The target is a bacterial DUF86 domain-containing protein.

Target sequence: MSNEELESFEALTGRFARLSDIIIQKVLRYFDVLDLEDTGTVRDRINRAEKKGVIETAEDFIQIRLLRNEIAHEYKSDTIYAIFESVLELTPILLKSIEKIISYSTRYTDPI

Starting nanobody, numbered sequentially along the chain: QVQLVESGGGLVQAGGSLTLSCVASGRTSLIWTMGWFRQAPGKEREFVAAINLIGGSINYADSVKGRFTISRDDAKNTVYLQMNSLKPEETAVYYCAALFGSGDVEDPDEYLYWGQGTQVTVSS

The predicted pose of the binder on its target:
Amino acid sequence: MSNEELESFEALTGRFARLSDIIIQKVLRYFDVLDLEDTGTVRDRINRAEKKGVIETAEDFIQIRLLRNEIAHEYKSDTIYAIFESVLELTPILLKSIEKIISYSTRYTDPI
Amino acid sequence: QVQLVESGGGLVQAGGSLTLSCVASGRTSLIWTMGWFRQAPGKEREFVAAINLIGGSINYADSVKGRFTISRDDAKNTVYLQMNSLKPEETAVYYCAALFGSGDVEDPDEYLYWGQGTQVTVSS
Repeated sequence: MSNEELESFEALTGRFARLSDIIIQKVLRYFDVLDLEDTGTVRDRINRAEKKGVIETAEDFIQIRLLRNEIAHEYKSDTIYAIFESVLELTPILLKSIEKIISYSTRYTDPI
Repeated sequence: QVQLVESGGGLVQAGGSLTLSCVASGRTSLIWTMGWFRQAPGKEREFVAAINLIGGSINYADSVKGRFTISRDDAKNTVYLQMNSLKPEETAVYYCAALFGSGDVEDPDEYLYWGQGTQVTVSS
């Protein structure tokens, strides 16, 4: 892999990992805290997010978390392209959740 | 989403052979390993064989080595399990499963996607 290709790979995978962490570990957790539901595992958090409509399917976000963990592992030459392809496949799903997050967050700012 | 569909199960006499197939569809780029498991009535799901679709490595349970062969056809998104010299104790429902990432291929809890299963009955 050329130095330019490696830099592009690390940039894309790094942004994917950071965004997935922000959404799963910060935003979804914060919604659970505000909803008085912050218990259990990260899988429970993802399942609640699906029920809330913040994410479309829990299974996709479980895959996103698994891919994030693979990105954190030491890369092998035989897995580097599989990671890249998986990032390209899952990135649209991750970005789609931003719209749903913004929509859901309005419940905390609206007078009732 | 990944869907797995097994086929090729049936009734066979001891010492006979069967070929099982597992067709994957959906987001198949998310499948790094395909595995075969089996479950006899009243028993836990048992590892049979797995093939890593990235690097090509293959794992077999000790009980089936030399008799079973796992193979793949990437053009058809299909994995095969050739079972030779079948024994009555291998009567079970056989499941195809898919694993994403670098998990333990022999641990059924590492597999996210499962097929419906196909019955294999080996008569004595």

Every structure and outcome here is a computed prediction, not a measurement.

Binder Phe100 in CDR3 rests against target Gln63, Leu66, Leu67 and Ser86, while binder Ser102 hydrogen-bonds to target Glu70. Is binding predicted to be tighter or looser after Phe100Leu + Ser102Thr?

Prediction: Tighter, and this becomes the current lead. Leu100 keeps the target's leucines, Thr102 keeps the hydrogen bonds, and binder Trp32 gains target Leu67 and Ser86. A smaller residue at 100 may make room for the tryptophan, though neither change is isolated.

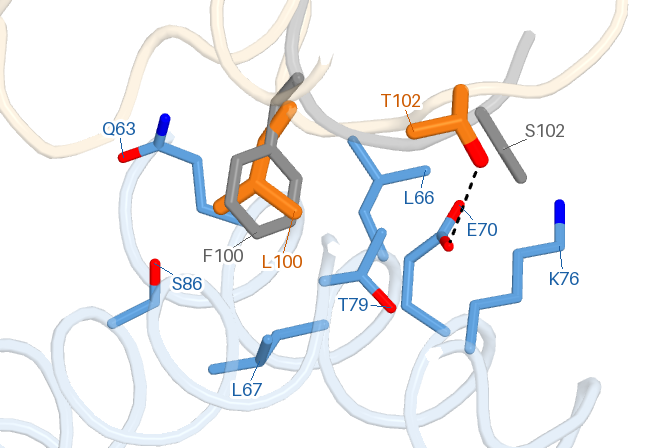
Phe100Leu + Ser102Thr near target Leu66, Leu67 and Glu70, with old side chains gray, new ones orange and target residues blue. Dashes in these pictures mark polar contacts in a single prediction; a bond that most other predictions lack is treated as absent in the text.

Binder Ile54 in CDR2 contacts target Thr79 and Ala82; Leu100 contacts target Leu66 and Leu67. If the current lead acquires Ile54Val + Leu100Phe, which way is binding expected to move?

Prediction: Sharply downward, with no reliable docking. The starting design accommodates Phe100, so shortening Ile54, or the combination, may matter.

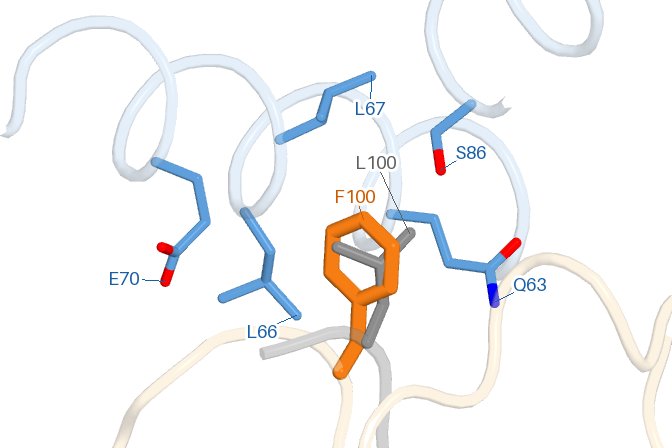
Leu100Phe near target Gln63, Leu66 and Leu67.

Binder Gly55 grazes target Asp78, Leu99 has no lasting contact, and Tyr113 in CDR3 hydrogen-bonds to target Glu59 and Gln63. Where does Gly55Asn + Leu99Arg + Tyr113Ile stand against the current lead in predicted binding?

Prediction: Ahead, and all three carry forward. Asn55 hydrogen-bonds to target Asp78, Ile113 leans on target Glu59, and Arg99 makes no regular contact. Binder Ser29 gains a backbone hydrogen bond to target Ser86 but loses its bond to Glu89. The tyrosine's hydrogen bonds appear dispensable.

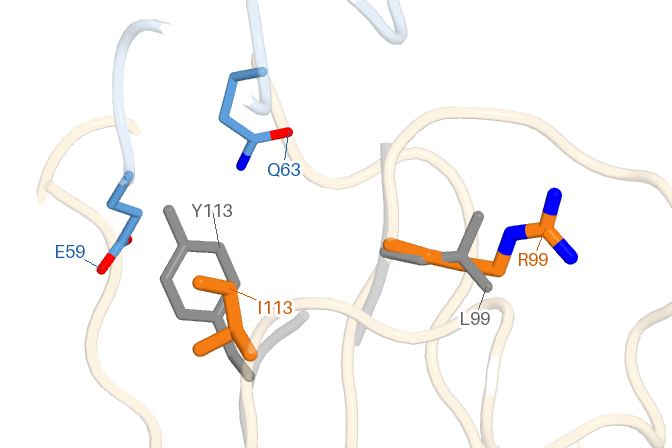
Tyr113Ile and Leu99Arg, with target Glu59 and Gln63.

Binder Leu30 in CDR1 lies against target Ser86, Glu89 and Leu90, Ile54 against target Thr79 and Ala82, and Leu100 against target Leu66, Leu67 and Glu70. Does Leu30Val + Ile54Pro + Leu100Pro improve modelled binding?

Prediction: No, it is a large regression, and the complex becomes uncertain. Three hydrophobic contacts shrink together, and the prolines may distort their loops.

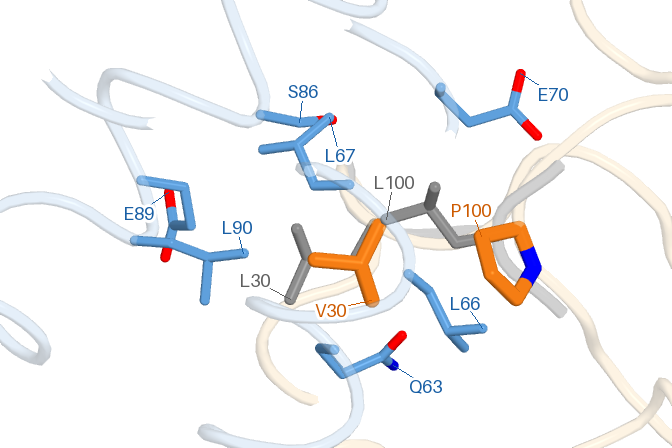
Leu100Pro and Leu30Val, overlaid on the earlier pose near target Leu66, Leu67 and Leu90.

Near binder Leu30, Trp32 covers target Leu67, Glu70, Ala82 and Ile83 and hydrogen-bonds to Ser86. Is Leu30Trp + Trp32Tyr expected to bind less well than the current lead?

Prediction: Yes, much less well, without a dependable pose. Tryptophan may crowd position 30, while tyrosine offers a smaller ring and different hydrogen-bond geometry at 32.

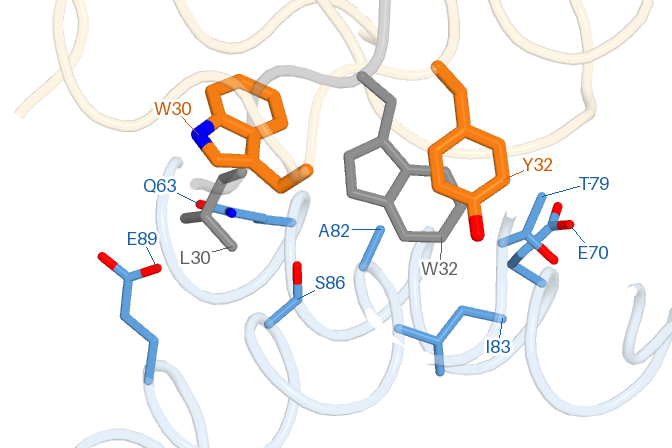
Trp32Tyr + Leu30Trp near target Ala82, Ile83 and Ser86.

Binder Thr33, Ser57 and Val105, one in each CDR, have no persistent target contact. Say we introduce Thr33Ser + Ser57Gly + Val105Pro: is a gain, a loss or no real change predicted?

Prediction: A gain, making this the current lead. The new residues also stay off the target, but binder Gln1 now touches target Glu59, Ser29 regains target Glu89, and Thr102's backbone bonds to target Glu70. The effect is presumably indirect, perhaps through loop shape.

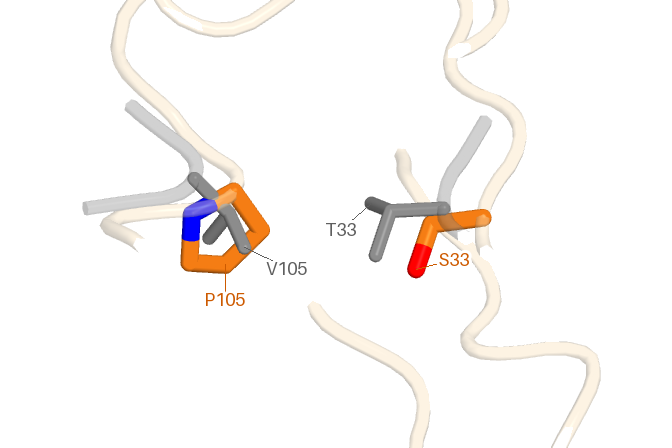
Thr33Ser and Val105Pro, with no target residue close enough to draw.

Binder Ser29 in CDR1 hydrogen-bonds to target Ser86 and Glu89, and Trp32 covers the patch around target Leu67 and Ile83. Should modelled binding tighten or loosen after Ser29Asn + Trp32Glu?

Prediction: It loosens greatly, and no convincing complex forms. A likely cause is replacing a broad ring with a negative charge on a hydrophobic patch beside target Glu70.

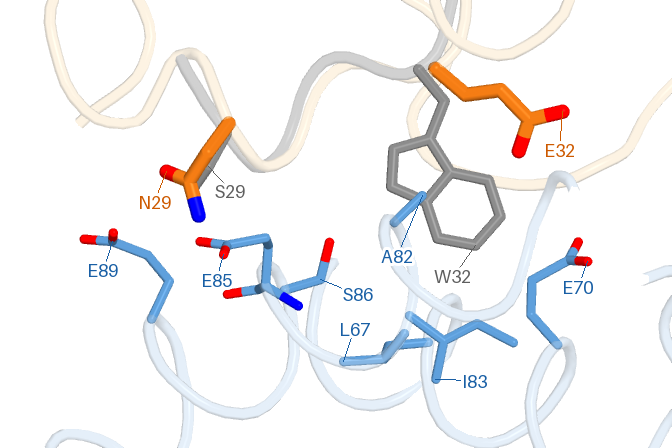
Trp32Glu + Ser29Asn, overlaid on the earlier pose near target Leu67, Glu70 and Ile83.

Binder Leu30 touches target Gln63, Ser86, Glu89 and Leu90. Asn55 now only brushes target Asp78, as Gly101 does target Glu70. With Leu30Glu + Asn55Lys + Gly101Tyr, which way would predicted binding go?

Prediction: Steeply down, leaving the binder's placement unresolved. Glu30 would bring like charge toward target Glu89, and Tyr101 may crowd CDR3.

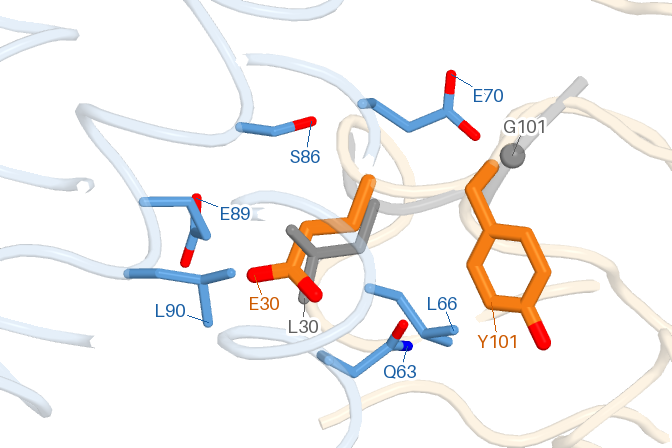
Leu30Glu and Gly101Tyr, overlaid on the earlier pose near target Glu70, Glu89 and Leu90.

Binder Ser29 and Leu30 both engage target Ser86 and Glu89, while Ile113 touches target Glu59. How does Ser29Leu + Leu30Thr + Ile113Phe compare with the current lead in computed binding?

Prediction: It falls behind. Leu29 trades hydrogen bonds for packing against target Glu85 and Glu89, Thr30 hydrogen-bonds to target Gln63, and Phe113 contacts target Glu59 and Gln63. Binder Arg27 loses its salt bridge to target Glu89, and binder Gln1 and Val2 leave target Glu59. The new contacts apparently fail to compensate.

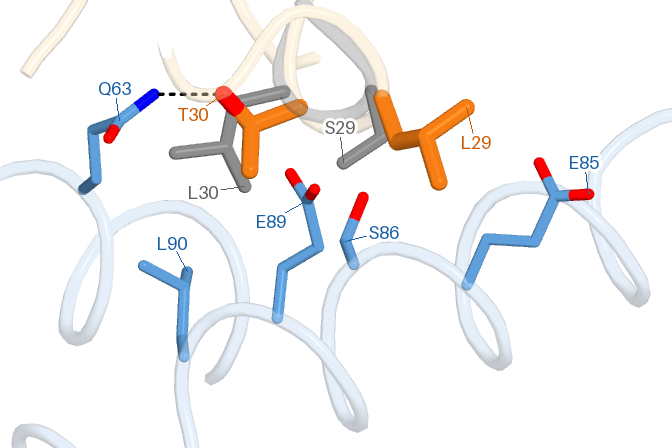
Leu30Thr and Ser29Leu near target Gln63, Glu85 and Glu89.

Binder Ser29, Leu30 and Ile113 retain the lead's contacts, including target Glu89, Leu90 and Glu59 respectively. Is Ser29Gly + Leu30Val + Ile113Val a predicted improvement?

Prediction: No, a major regression, with no trustworthy arrangement. Every side chain shrinks, plausibly costing both a hydrogen bond and close packing.

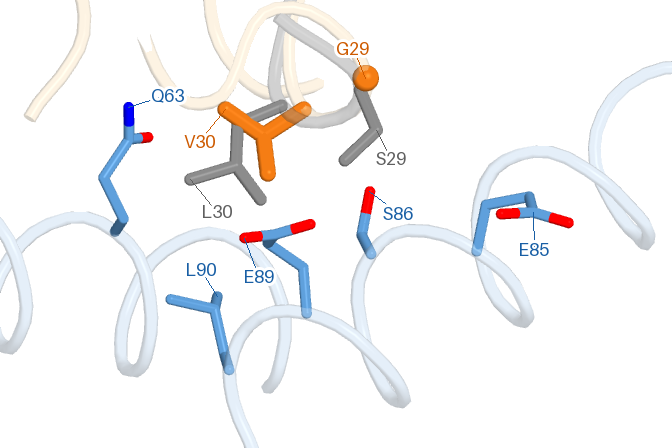
Leu30Val and Ser29Gly, overlaid on the earlier pose near target Ser86, Glu89 and Leu90.

Binder Ile54 sits on target Asp78, Thr79 and Ala82, with Asn55 skimming target Asp78. Does Ile54His + Asn55Arg bind less well in the model?

Prediction: Yes, far less well, and its docking is uncertain. Arginine could in principle pair with the aspartate, but a polar ring at 54 may fit poorly against the small target Ala82.

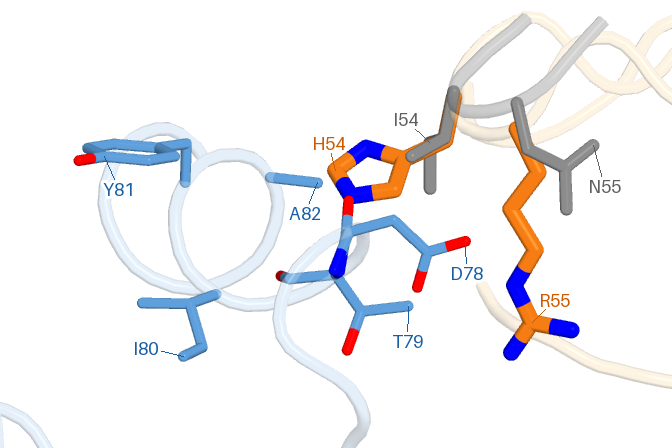
Ile54His + Asn55Arg, overlaid on the earlier pose near target Asp78, Thr79 and Ala82.

Binder Arg27 in CDR1 forms salt bridges with target Asp60 and Glu89 and touches Ile93; Leu30 contacts target Leu90 and its neighbours. Suppose we make Arg27Trp + Leu30Tyr: expected gain, loss or neither?

Prediction: A heavy loss, with no settled pose. Tryptophan cannot form those salt bridges, and an aromatic ring may again be too bulky at 30.

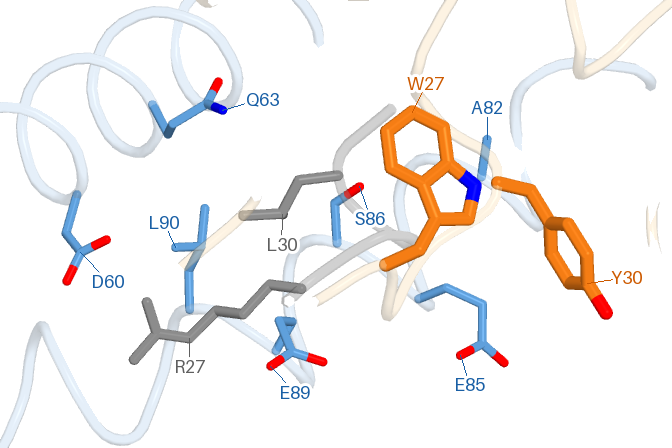
Leu30Tyr + Arg27Trp, overlaid on the earlier pose near target Asp60, Glu89 and Leu90.

Binder Arg27 links target Asp60 and Glu89, and Leu100 spans target Leu66 and Leu67. Tighter or looser predicted binding after Arg27Lys + Leu100Val?

Prediction: Much looser. Lys27 touches target Glu89 but forms no salt bridge, Val100 reaches only target Leu66, and binder Gln1, Val2 and Ile113 lose target Glu59. Both swaps look conservative, yet reach and shape seem to matter beyond charge or hydrophobicity.

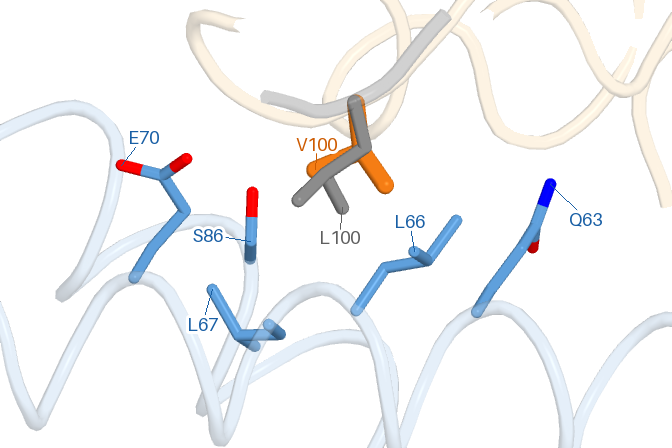
Leu100Val near target Leu66 and Leu67.

In CDR3, binder Leu100 meets the target's leucine pair, and Leu112 meets target Ile62 and Gln63. Where would Leu100Asp + Leu112Glu move modelled binding?

Prediction: Far downward, with no credible complex. Carboxylates are costly to bury against hydrocarbon, and this acidic face probably repels them too.

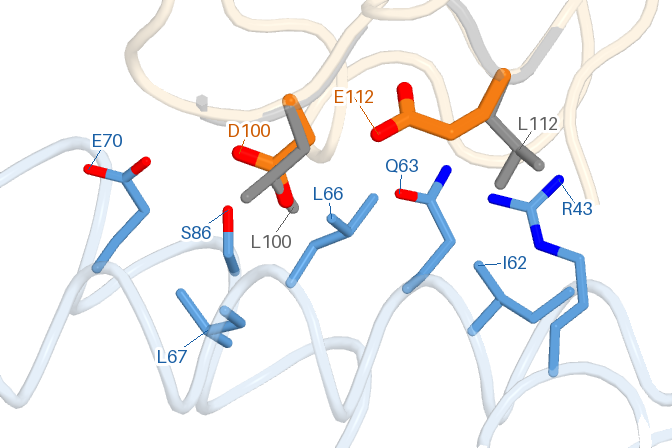
Leu100Asp + Leu112Glu, overlaid on the earlier pose near target Ile62, Leu66 and Leu67.

Binder Asn55 and Gly101 lightly touch target Asp78 and Glu70 respectively, and Ile113 rests on target Glu59. Where does Asn55Gln + Gly101Asn + Ile113Thr stand in predicted binding?

Prediction: Well behind the current lead. Gln55 hydrogen-bonds to target Asp78 and Asn101 contacts target Glu70, but Thr113 scarcely reaches target Glu59, which binder Gln1 and Val2 also leave. Binder Ile54 loses target Asp78. The added polar contacts may come at the expense of the overall fit.

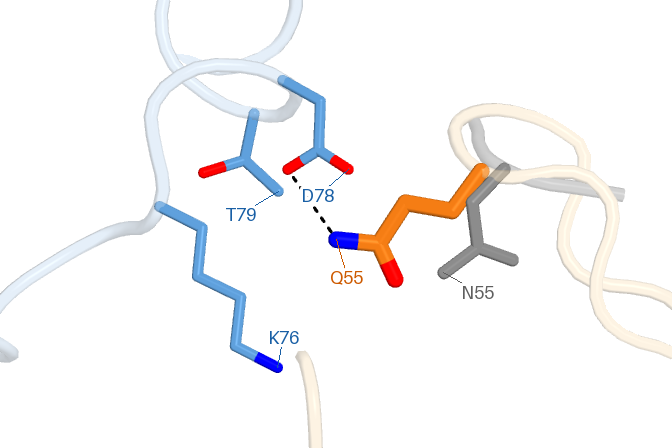
Asn55Gln near target Lys76, Asp78 and Thr79.

Binder Ser33 and Arg99 lack regular target contacts, while Thr102 hydrogen-bonds to and nestles against target Glu70. Does Ser33Thr + Arg99Leu + Thr102Ser improve expected binding?

Prediction: No, it regresses badly and docks unreliably. All three restore starting residues, so the size of the drop is surprising. Threonine's methyl group or indirect loop support may matter, but contacts alone do not explain it.

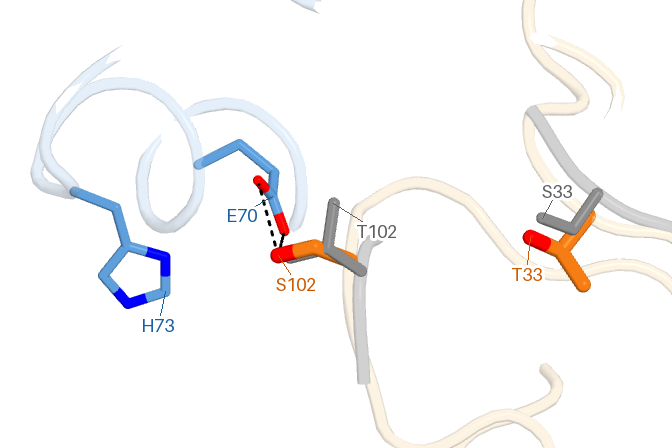
Thr102Ser and Ser33Thr, with target Glu70 and His73.

Binder Ile58 and Arg99 have no consistent target partner; Ile113 contacts target Glu59. Is Ile58Leu + Arg99Gln + Ile113Tyr predicted to bind less well?

Prediction: Yes, by a wide margin. Leu58 and Gln99 stay off the target. Tyr113 recovers hydrogen bonds to target Glu59 and Gln63, but binder Gln1 and Val2 lose target Glu59, and Ile54 loses target Asp78. The ring may displace the binder's N-terminus, though losing Arg99 could also contribute.

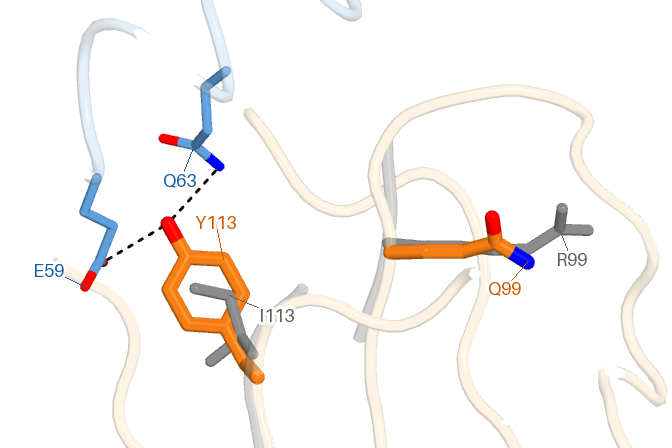
Ile113Tyr and Arg99Gln, with target Glu59 and Gln63.

Binder Ile54 contacts target Asp78, Thr79 and Ala82, and Leu100 contacts target Leu66 and Leu67. Say we build Ile54Thr + Leu100Ile: modelled gain, loss or no real change?

Prediction: A loss. Ile100 keeps both leucines, but Thr54 only grazes its patch, and binder Gln1 and Val2 slip off target Glu59. Reduced hydrophobic packing at 54 is a plausible cause, even though binder Asn55 moves onto target Asp78.

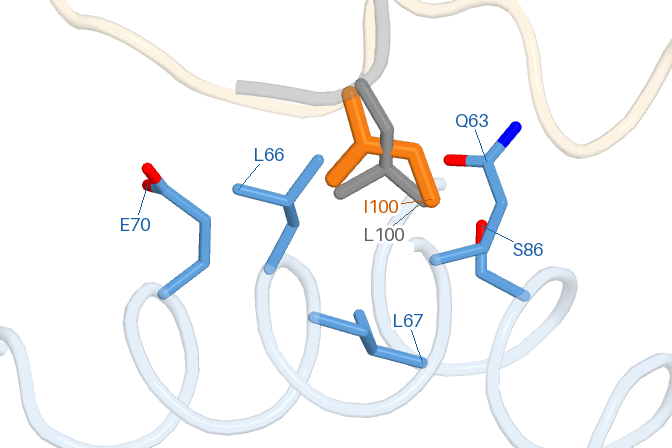
Leu100Ile near target Leu66 and Leu67.

Binder Asp104 in CDR3 makes no sustained target contact, and Ile113 lies against target Glu59. Is binding computed to be tighter or looser after Asp104Pro + Ile113Tyr?

Prediction: Far looser. Pro104 stays off the target, while Tyr113 again hydrogen-bonds to target Glu59 and Gln63, and binder Gln1 loses target Glu59. That small shift hardly explains the drop; proline may also strain the loop. Both returns to tyrosine fare poorly, though neither is tested alone.

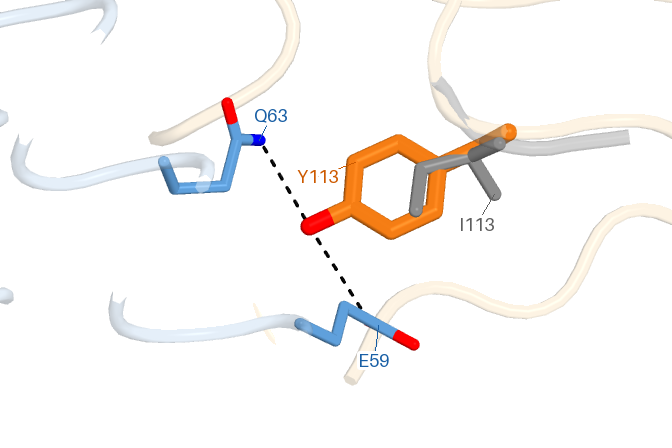
Ile113Tyr near target Glu59 and Gln63.

The best design comes from round six and carries Thr33Ser + Gly55Asn + Ser57Gly + Leu99Arg + Phe100Leu + Ser102Thr + Val105Pro + Tyr113Ile. It is predicted to bind far better than the start, with a confidently modelled interface.

Final sequence: QVQLVESGGGLVQAGGSLTLSCVASGRTSLIWSMGWFRQAPGKEREFVAAINLINGGINYADSVKGRFTISRDDAKNTVYLQMNSLKPEETAVYYCAARLGTGDPEDPDEYLIWGQGTQVTVSS

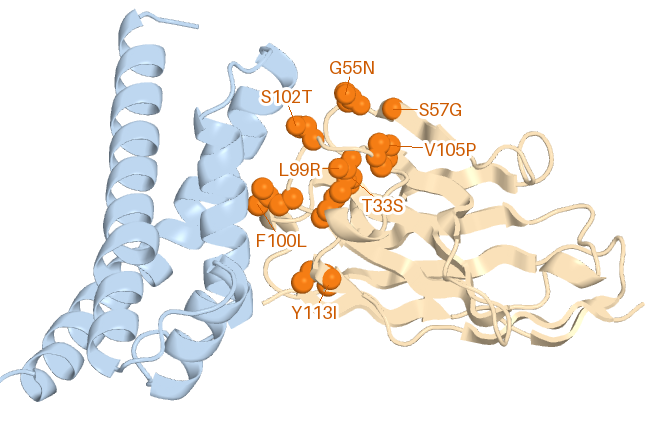
The whole final complex, with the target pale blue, the binder pale orange and side chains that differ from the start as orange spheres.

Since every round combines changes, individual preferences are inferences. On this largely helical face, the predictions favor well-fitted hydrophobic side chains: binder Leu30 against target Leu90, Trp32 across target Leu67, Ala82 and Ile83, Leu100 on target Leu66 and Leu67, Ile54 on target Thr79 and Ala82, and Leu112 on target Ile62.

For the surrounding acidic residues, they favor binder Arg27 bridging target Asp60 and Glu89, a small hydroxyl side chain at 29 for target Glu89, and Thr102 hydrogen-bonding to target Glu70. At target Glu59, they favor a compact Ile113 alongside the binder's N-terminus. Binder Ser33, Gly57, Arg99 and Pro105 are worth retaining despite lacking steady contacts.

The predictions disfavor acidic residues at binder positions 30, 32, 100 and 112, aromatic rings at 30 and 113, and shorter or more polar replacements for the hydrophobic anchors. Extra hydrogen bonds earn little here when the surrounding fit suffers.